Editing an antibody Fv against a Pseudomonas DUF7668 protein

The target is a DUF7668 domain-containing protein from Pseudomonas xanthosomatis, possibly just one domain of it: MTIPNKTIDEIRELIAALSTWDFSTIAQKNWQGRTVTADLERVMLEYGGTFTPPPNNFFDYAECYDLEGGAGCLIEVPLWTIEAGKSDLVITIDFDNTSKSVCINDLRVP

The starting binder is an antibody Fv: VH: QVQLVETGGGLVQPGGSLRLSCEASEITSNDLPATWVRQAPGKGLEWVSLILSLGTSYLSDSLKGRFTVSRDNSKNTMNLEMNSLRAGDTAVYYCARLVREDYFAVWVWGQGTTVTVSS VL: AIQLTQSPSSLSASVGDRVTITCQATHDVGRKLNWYQQKPGKAPKLLIYDASNLHTGVPSRFSGSGFGTTFTFTISSLQPEDIATYFCHQRYDFPMIFGPGTKVEIK

Predicted structure:
């Protein structure tokens, strides 16, 4: 499915909040879903590196996996670091096509 | 520039207790992960503890049950409670914290506080 | 847990000499290995991150290389202010583990 530009901008803001470890904003914006802050922090600490906001063209590297009935999709987006540029650490985002909302599903190296 | 200052070190007898505090010069990063690392005289760096933004904590296996790490975000401090102290706990104790710098976060270290456990 | 060793444990060299320090890990850590400098009486300072990248403001005489289990740290031309102990530090897996350190002195 086509992801709205407004949703792409929201995903950019979510990833930028991660780069400053701003979990209070992630919670306030309802981006956390059912993920646990401590687990996300452990993944980021263990991965290491200095996470940065994504580049303007970051969504060119996203992979979208449609859910049945047009309900939404899973969007896999790589994170960026100063050290590596595009990293192999991937955030998976739930997109709800009815509400146009996003939240974190998972953070891992596939 | 954020600076970290450790306090609470001193001379204590075996079996005694101390409370170390790590305070940041600015209130910018009291909700980011922080760690204690110690260095015995003439030895290398030894990880002691980590505390995450919401208070989940990890301690070195050999220190569990004797040490506790906590933070007080209202005072912008991280604390290390040390009980049942032994001569082997003699070290300089450093705190380190992630600190927000513009669009990312970096680790900043304090200058250390000395703990001496001696009769 | 991942263990780190460093060699040599200490060294003494003249100003202008090339200095090389090796770090070995018991497990493959990819490039997730940092190098820290600790001058006498000071807190540790990050020099090299992810095996080979200079941290901001670090002089170009410092360099690192390696991958997996074997890593090398080099000072191309030793200066008097480089008297310190140098530590490797893995951040591939939790908890954060430091190597035992290499003490560098001037002859």
């Amino acid at each position: 499915m086509t992801i709205p530009n407004k949703t792409i901008d929201e995903i950019r803001e979510l990833i930028a909040a991660l780069s400053t470890w701003d979990f209070s904003t992630i919670a306030q914006k309802n981006w956390q879903g059912r993920t646990v802050t401590a687990d996300l922090e452990r993944v980021m600490l263990e991965y290491g590196g200095t996470f940065t906001p994504p580049p303007n063209n970051f969504f060119d590297y996203a992979e979208c996996y449609d859910l049945e009935g047009g309900a939404g999709c899973l969007i896999e987006v790589p994170l960026w670091t100063i050290e590596a540029g595009k990293s192999d650490l991937v955030i998976t985002i739930d997109f709800d096509n009815t509400s146009k909302s996003v939240c974190i599903n998972d953070l891992r190296v596939p | 520039q954020v600076q970290l200052v450790e306090t609470g070190g001193g001379l204590v007898q075996p079996g005694g207790s101390l409370r170390l505090s790590c305070e940041a010069s600015e209130i910018t990063s009291n909700d980011l992960p922080a760690t204690w690392v110690r260095q015995a005289p003439g030895k290398g760096l030894e990880w002691v503890s980590l505390i995450l933004s919401l208070g989940t904590s990890y301690l070195s296996d050999s220190l569990k049950g004797r040490f506790t790490v906590s933070r007080d975000n209202s005072k912008n401090t991280m604390n290390l409670e040390m009980n049942s102290l032994r001569a082997g706990d003699t070290a300089v104790y450093y705190c380190a914290r992630l600190v927000r710098e513009d669009y990312f976060a970096v680790w900043v270290w304090g200058q250390g506080t000395t703990v001496t456990v001696s009769s | 847990a991942i263990q780190l060793t460093q060699s040599p444990s200490s060294l003494s060299a003249s100003v202008g000499d090339r200095v090389t320090i090796t770090c070995q890990a018991t497990h493959d850590v990819g490039r997730k290995l940092n190098w820290y400098q600790q001058k006498p009486g000071k807190a540790p300072k990050l020099l090299i991150y992810d095996a080979s990248n200079l941290h901001t403001g670090v002089p170009s005489r410092f360099s690192g290389s390696g991958f997996g289990t074997t890593f090398t740290f080099t000072i191309s031309s030793l200066q008097p202010e480089d008297i310190a102990t140098y530590f490797c530090h893995q951040r591939y897996d939790f908890p954060m583990i430091f190597g035992p350190g290499t003490k560098v002195e001037i002859k």

Residues are numbered sequentially along each chain, not by an antibody scheme. Binder residues carry VH or VL, and all others belong to the target. No experiment stands behind the structures or outcomes here; both are predictions.

The site combines a helix running from Thr37 to Tyr47 with nearby loops bearing Trp21 and Thr50. At the start, VH Leu32, Pro33 and Leu98 gather around Trp21, while CDR-H2 lies along the helix and hydrogen-bonds to Glu41. VL meets the end of the helix around Glu46.

The first mutant carries VH p.Leu98Tyr, in CDR-H3, and is predicted to bind far more weakly. VH Leu98 rests against Trp21, but with tyrosine the complex cannot be placed reliably. A larger ring may be hard to accommodate in this particular setting, though there are no new contacts to confirm that.

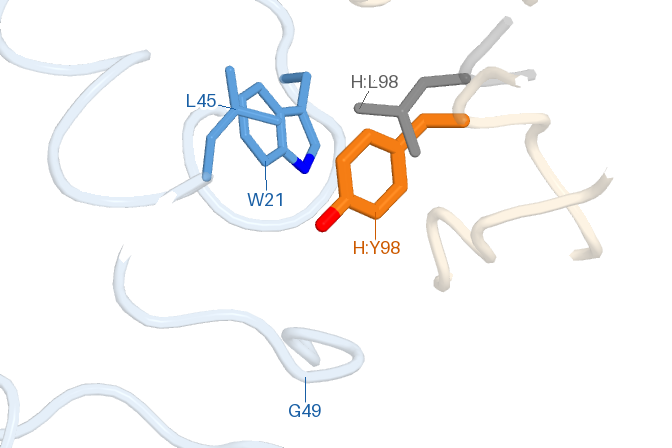
VH p.Leu98Tyr beside Trp21, Leu45 and Gly49, with the old side chain gray, the new one orange and target residues blue. Throughout, dashed lines are the polar contacts of just the one model drawn; only those that persist from model to model count as bonds in the text.

When VH p.Leu52Phe is compared with the best design so far, the predicted advantage lies heavily with the unedited design. This CDR-H2 leucine sits against Ala38 and Glu41, and the mutant has no dependable binding mode. A rigid ring may fit the helix surface less well.

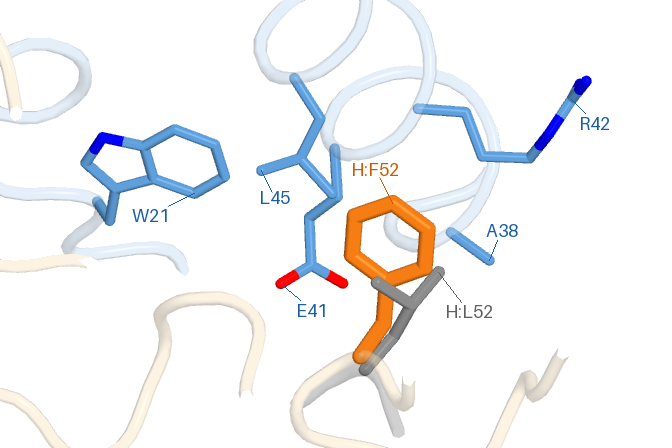
VH p.Leu52Phe laid onto the earlier pose, near Ala38, Glu41, Arg42 and Leu45.

The mutant combining VH p.Leu54Ile and p.Tyr103Ala is expected to bind much less strongly. VH Leu54 touches Thr37, while VH Tyr103 lies against Pro53 and hydrogen-bonds to Ser19 through its backbone. The mutant's placement is uncertain, and neither edit can be blamed alone.

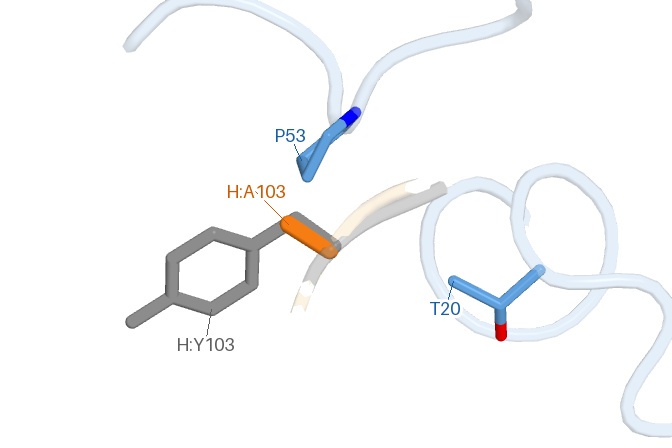
VH p.Tyr103Ala with Thr20 and Pro53.

VH p.Leu32Pro, in CDR-H1, seems to diminish predicted affinity. Proline keeps the contact with Trp21, and new contacts with Phe23 and Glu46 appear elsewhere, but VH Tyr103 loses its bond to Ser19. Proline's constrained backbone may unsettle the neighboring loops.

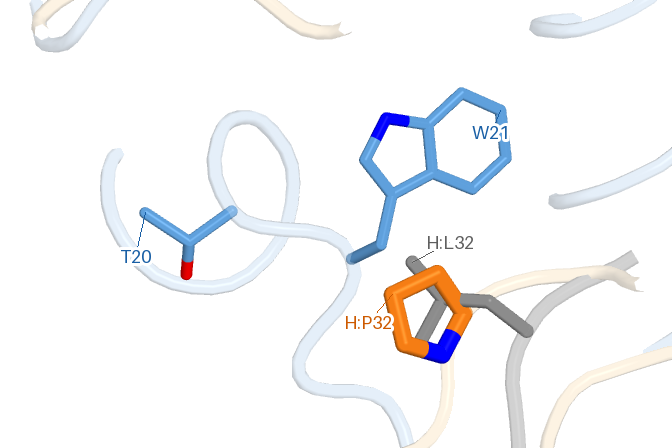
VH p.Leu32Pro with Thr20 and Trp21.

VH p.Leu52Ile weakens modelled binding sharply. No trustworthy arrangement replaces leucine's contacts with Ala38 and Glu41. Isoleucine is the same size but branches closer to the backbone, so together with the phenylalanine result this suggests that shape matters here beyond hydrophobicity.

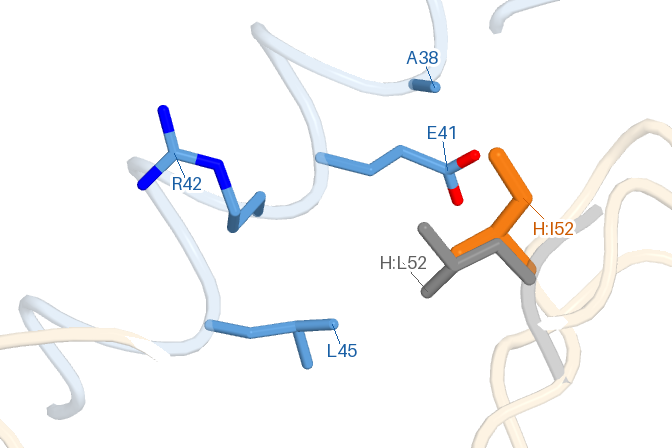
VH p.Leu52Ile with Ala38, Glu41, Arg42 and Leu45.

Between VH p.Leu32Phe and the best design so far, the prediction favors the latter. The ring leaves Trp21 and only grazes Glu41. The Thr37 contact and hydrogen bonds to Trp21 and Ser19 also go. Both replacements at this position cost the Ser19 bond, hinting that leucine helps keep the loops seated.

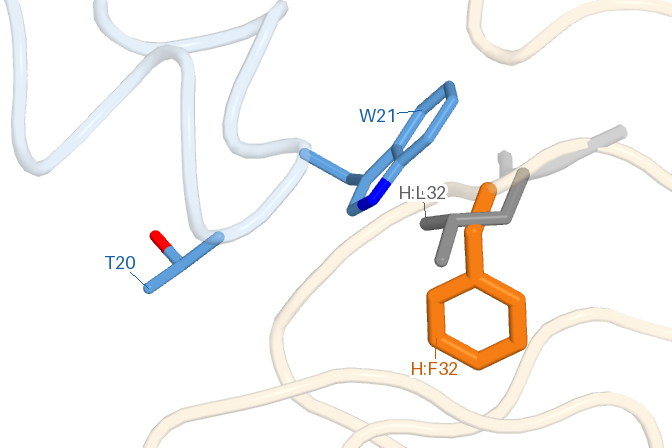
VH p.Leu32Phe with Thr20 and Trp21.

The mutant with VH p.Leu50Ile and p.Arg100Tyr is expected to bind far less strongly. VH Leu50 meets Leu45, and VH Arg100 hydrogen-bonds to the backbone of Thr20 and Trp21. Tyrosine lacks arginine's multiple donors, but with two edits and no reliable structure, the cause stays open.

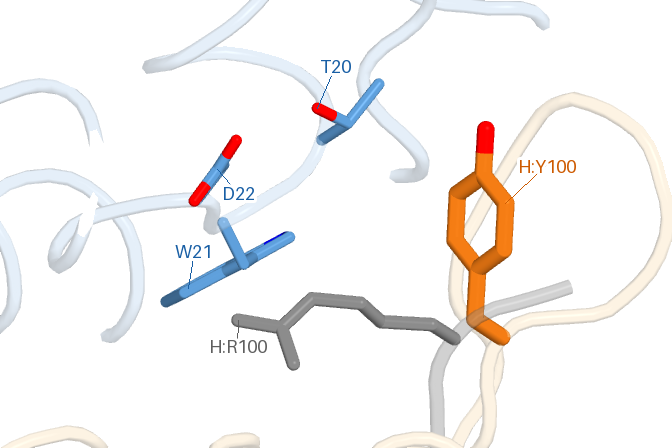
VH p.Arg100Tyr with Thr20, Trp21 and Asp22.

VH p.Ser53Pro appears to cut predicted affinity severely. Serine hydrogen-bonds to Glu41 through both its backbone and its side chain, whereas proline has neither an amide hydrogen nor a hydroxyl to offer. That plausibly explains why the model finds no convincing complex.

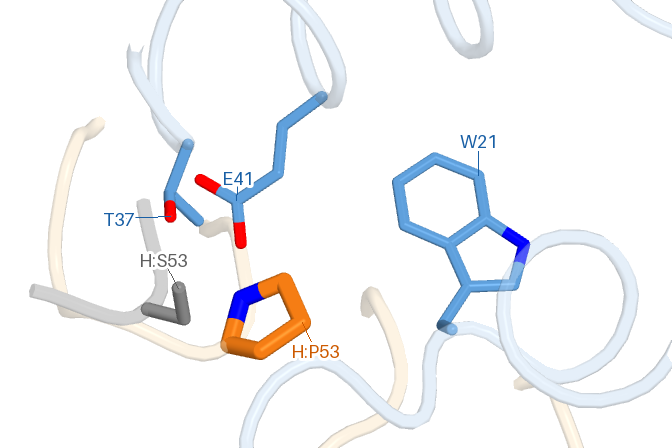
VH p.Ser53Pro with Trp21, Thr37 and Glu41.

VH p.Ala105Trp, in CDR-H3, greatly strengthens predicted binding and is carried forward. Alanine only skims Ser19, Trp21 and Thr50, while tryptophan lies firmly against the last two. The binder shifts: VH Asn30 bonds to the Thr20 backbone and touches Asp22, and VH Leu54 reaches Phe23. VH Arg100 and Tyr103 give up their bonds to Ser19, Thr20 and Trp21. The broad indole likely fills space that alanine leaves empty, outweighing those losses.

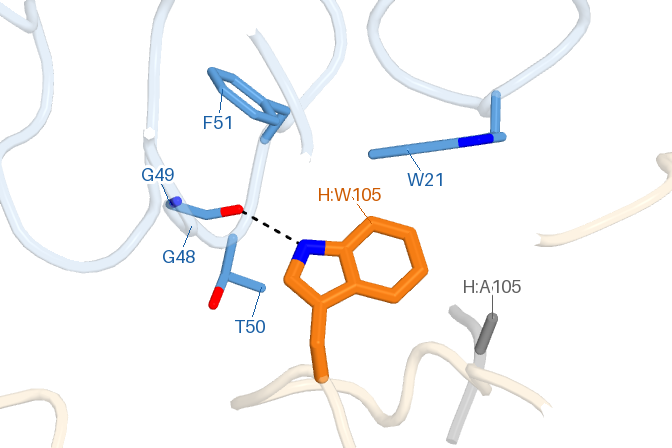
VH p.Ala105Trp with Trp21, Gly48, Gly49, Thr50 and Phe51, the old binder laid onto the new pose.

Against this new best design so far, VH p.Ser53Phe is at a large predicted disadvantage. The two bonds to Glu41 give way to an unresolved binding mode. Like proline, phenylalanine has no hydroxyl, which suggests that this carboxylate needs a small hydrogen-bond donor.

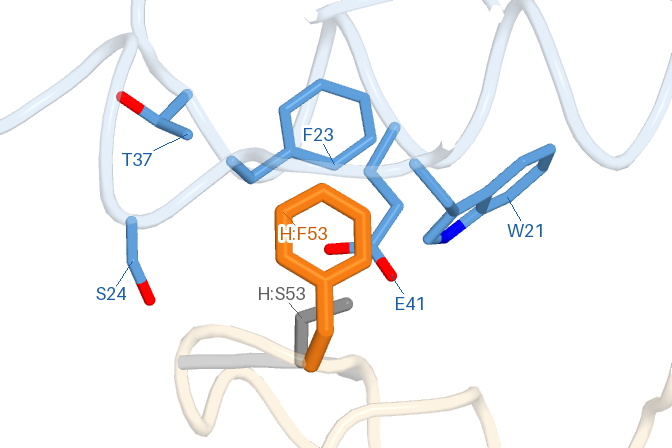
VH p.Ser53Phe laid onto the earlier pose, near Phe23, Thr37 and Glu41.

The VH p.Leu98Tyr mutant, now made alongside VH Trp105, is predicted to bind more strongly and is kept. In the shifted pose, leucine only brushes Leu45, whereas tyrosine contacts both Trp21 and Leu45. Elsewhere, backbone bonds to Phe51 and Gly48 go and one to Glu46 forms, VH Arg100 meets Thr50, and VL Asp50 is no longer close to the like-charged Glu83. The same edit fares badly in the starting design, so the shift has presumably made room for the ring.

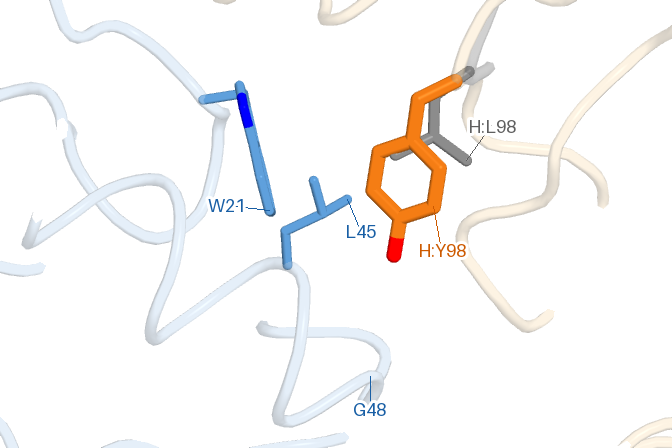
VH p.Leu98Tyr with Trp21, Leu45 and Gly48.

VH p.Tyr98Pro seems to reduce modelled affinity drastically. The ring spanning Trp21 and Leu45 is gone, and the binder has no credible placement. Proline is probably too short to bridge them and may also distort CDR-H3.

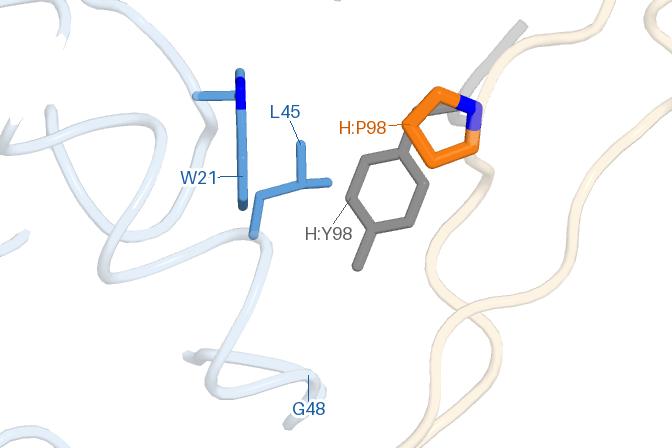
VH p.Tyr98Pro laid onto the earlier pose, near Trp21, Leu45 and Gly48.

VH p.Leu52Phe, made in the current design, weakens predicted binding by a wide margin. Phenylalanine touches Ala38, Glu41 and Arg42 just as leucine does, but VH Tyr58 loses Arg42 and VH Arg100 loses Thr50. The ring may displace its neighbors, although these changes hardly account for so large a drop.

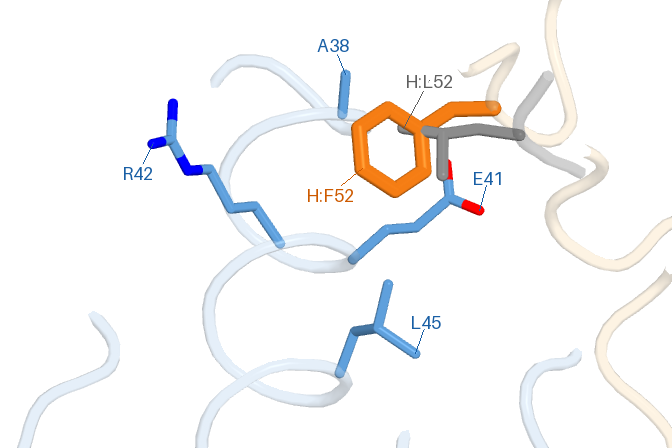
VH p.Leu52Phe with Ala38, Glu41, Arg42 and Leu45.

With VL p.Lys32Val, in CDR-L1, the predicted advantage goes to the best design so far. Lysine bonds to the Glu46 backbone and leans on Tyr47, while valine scarcely reaches either. VL Arg91 gains a bond to Leu45, but VL Phe94 loses Glu46 and VL Asp50 again approaches Glu83. A long, positive side chain likely suits the exposed carbonyls at the helix end.

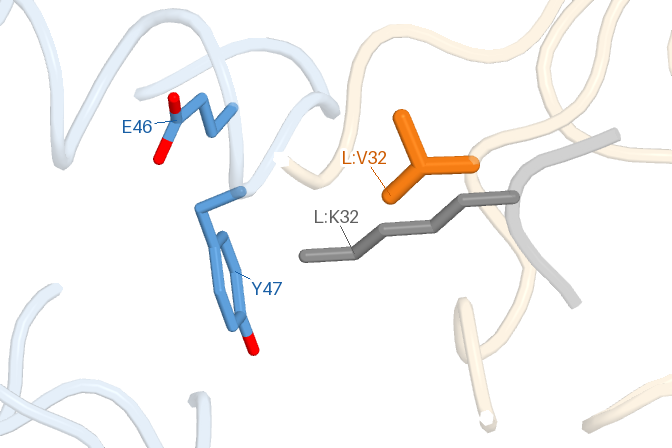
VL p.Lys32Val with Glu46 and Tyr47.

The mutant pairing VH p.Phe104Arg with VL p.Phe94Leu is expected to bind more strongly, and both edits are kept. VH Phe104 has a backbone bond to Thr50, which arginine only grazes. In CDR-L3, VL Phe94 touches Arg42, Leu45 and Glu46, and leucine retains just Arg42. These thinner contacts do not explain the gain, and neither edit can be credited separately.

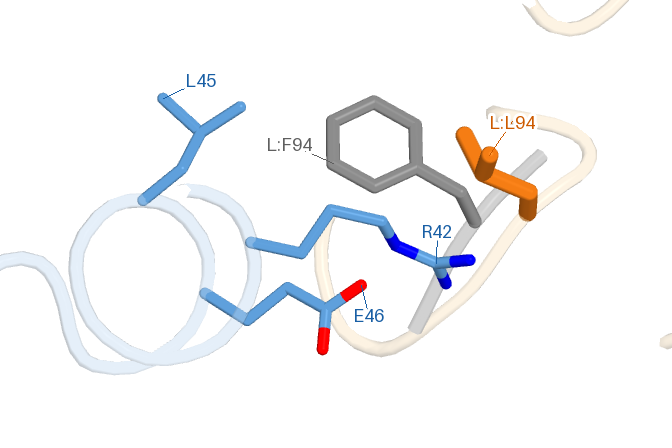
VL p.Phe94Leu with Arg42, Leu45 and Glu46.

VH p.Thr56Asp, in CDR-H2, seems to leave predicted affinity about the same and is not adopted. Both side chains rest against Ala38, and the added charge apparently finds no partner.

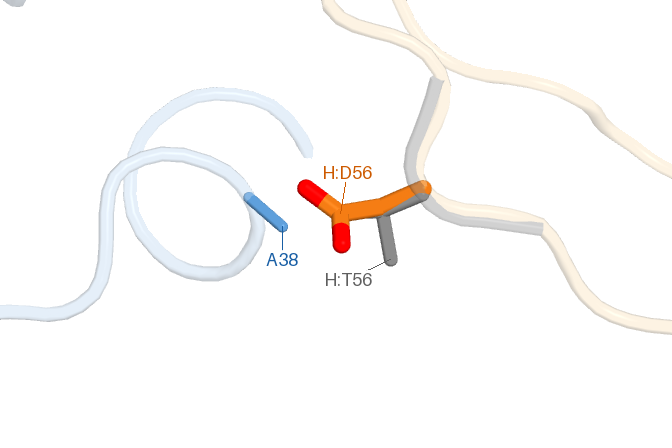
VH p.Thr56Asp with Ala38.

The best design overall carries VH p.Leu98Tyr, p.Phe104Arg and p.Ala105Trp with VL p.Phe94Leu. Its interface is modelled with confidence, and it is predicted to bind far better than the start: VH: QVQLVETGGGLVQPGGSLRLSCEASEITSNDLPATWVRQAPGKGLEWVSLILSLGTSYLSDSLKGRFTVSRDNSKNTMNLEMNSLRAGDTAVYYCARYVREDYRWVWVWGQGTTVTVSS VL: AIQLTQSPSSLSASVGDRVTITCQATHDVGRKLNWYQQKPGKAPKLLIYDASNLHTGVPSRFSGSGFGTTFTFTISSLQPEDIATYFCHQRYDLPMIFGPGTKVEIK

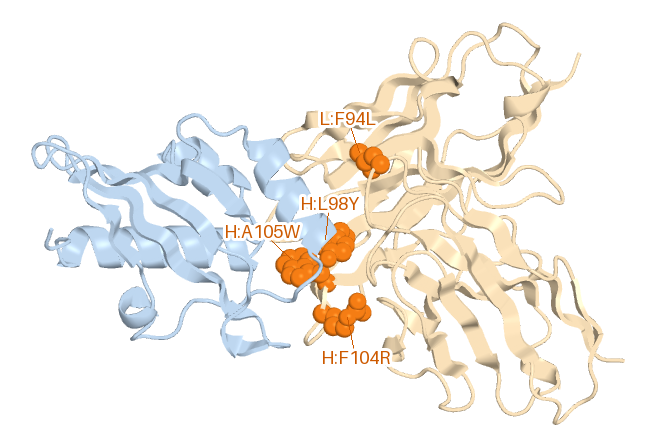
The final complex, with the target pale blue, the binder pale orange and the changed side chains as orange spheres.

The predictions favor aromatic coverage of Trp21 and Leu45. VH Trp105 spans Trp21 and Thr50, and VH Tyr98 bridges Trp21 and Leu45, but the tyrosine helps only once the tryptophan is present. VH Leu32, Pro33, Leu50 and Trp107 complete this hydrophobic patch.

Along the helix, the predictions favor leucine at VH 52 and serine at VH 53, a small donor for Glu41. At the helix end, the long, basic VL Lys32 and Arg91 bond to the target's backbone. VL Asp93 forms a salt bridge with Arg42, though it remains near the like-charged Glu46. VH Arg104 and VL Leu94 are supported only as a pair, and VH 56 accepts threonine or aspartate.

The predictions argue against proline at VH 32, 53 or 98, phenylalanine at VH 32, 52 or 53, isoleucine at VH 52 and valine at VL 32. Extra bulk is favored where the pose appears to leave a gap, and disfavored where a smaller side chain already fits.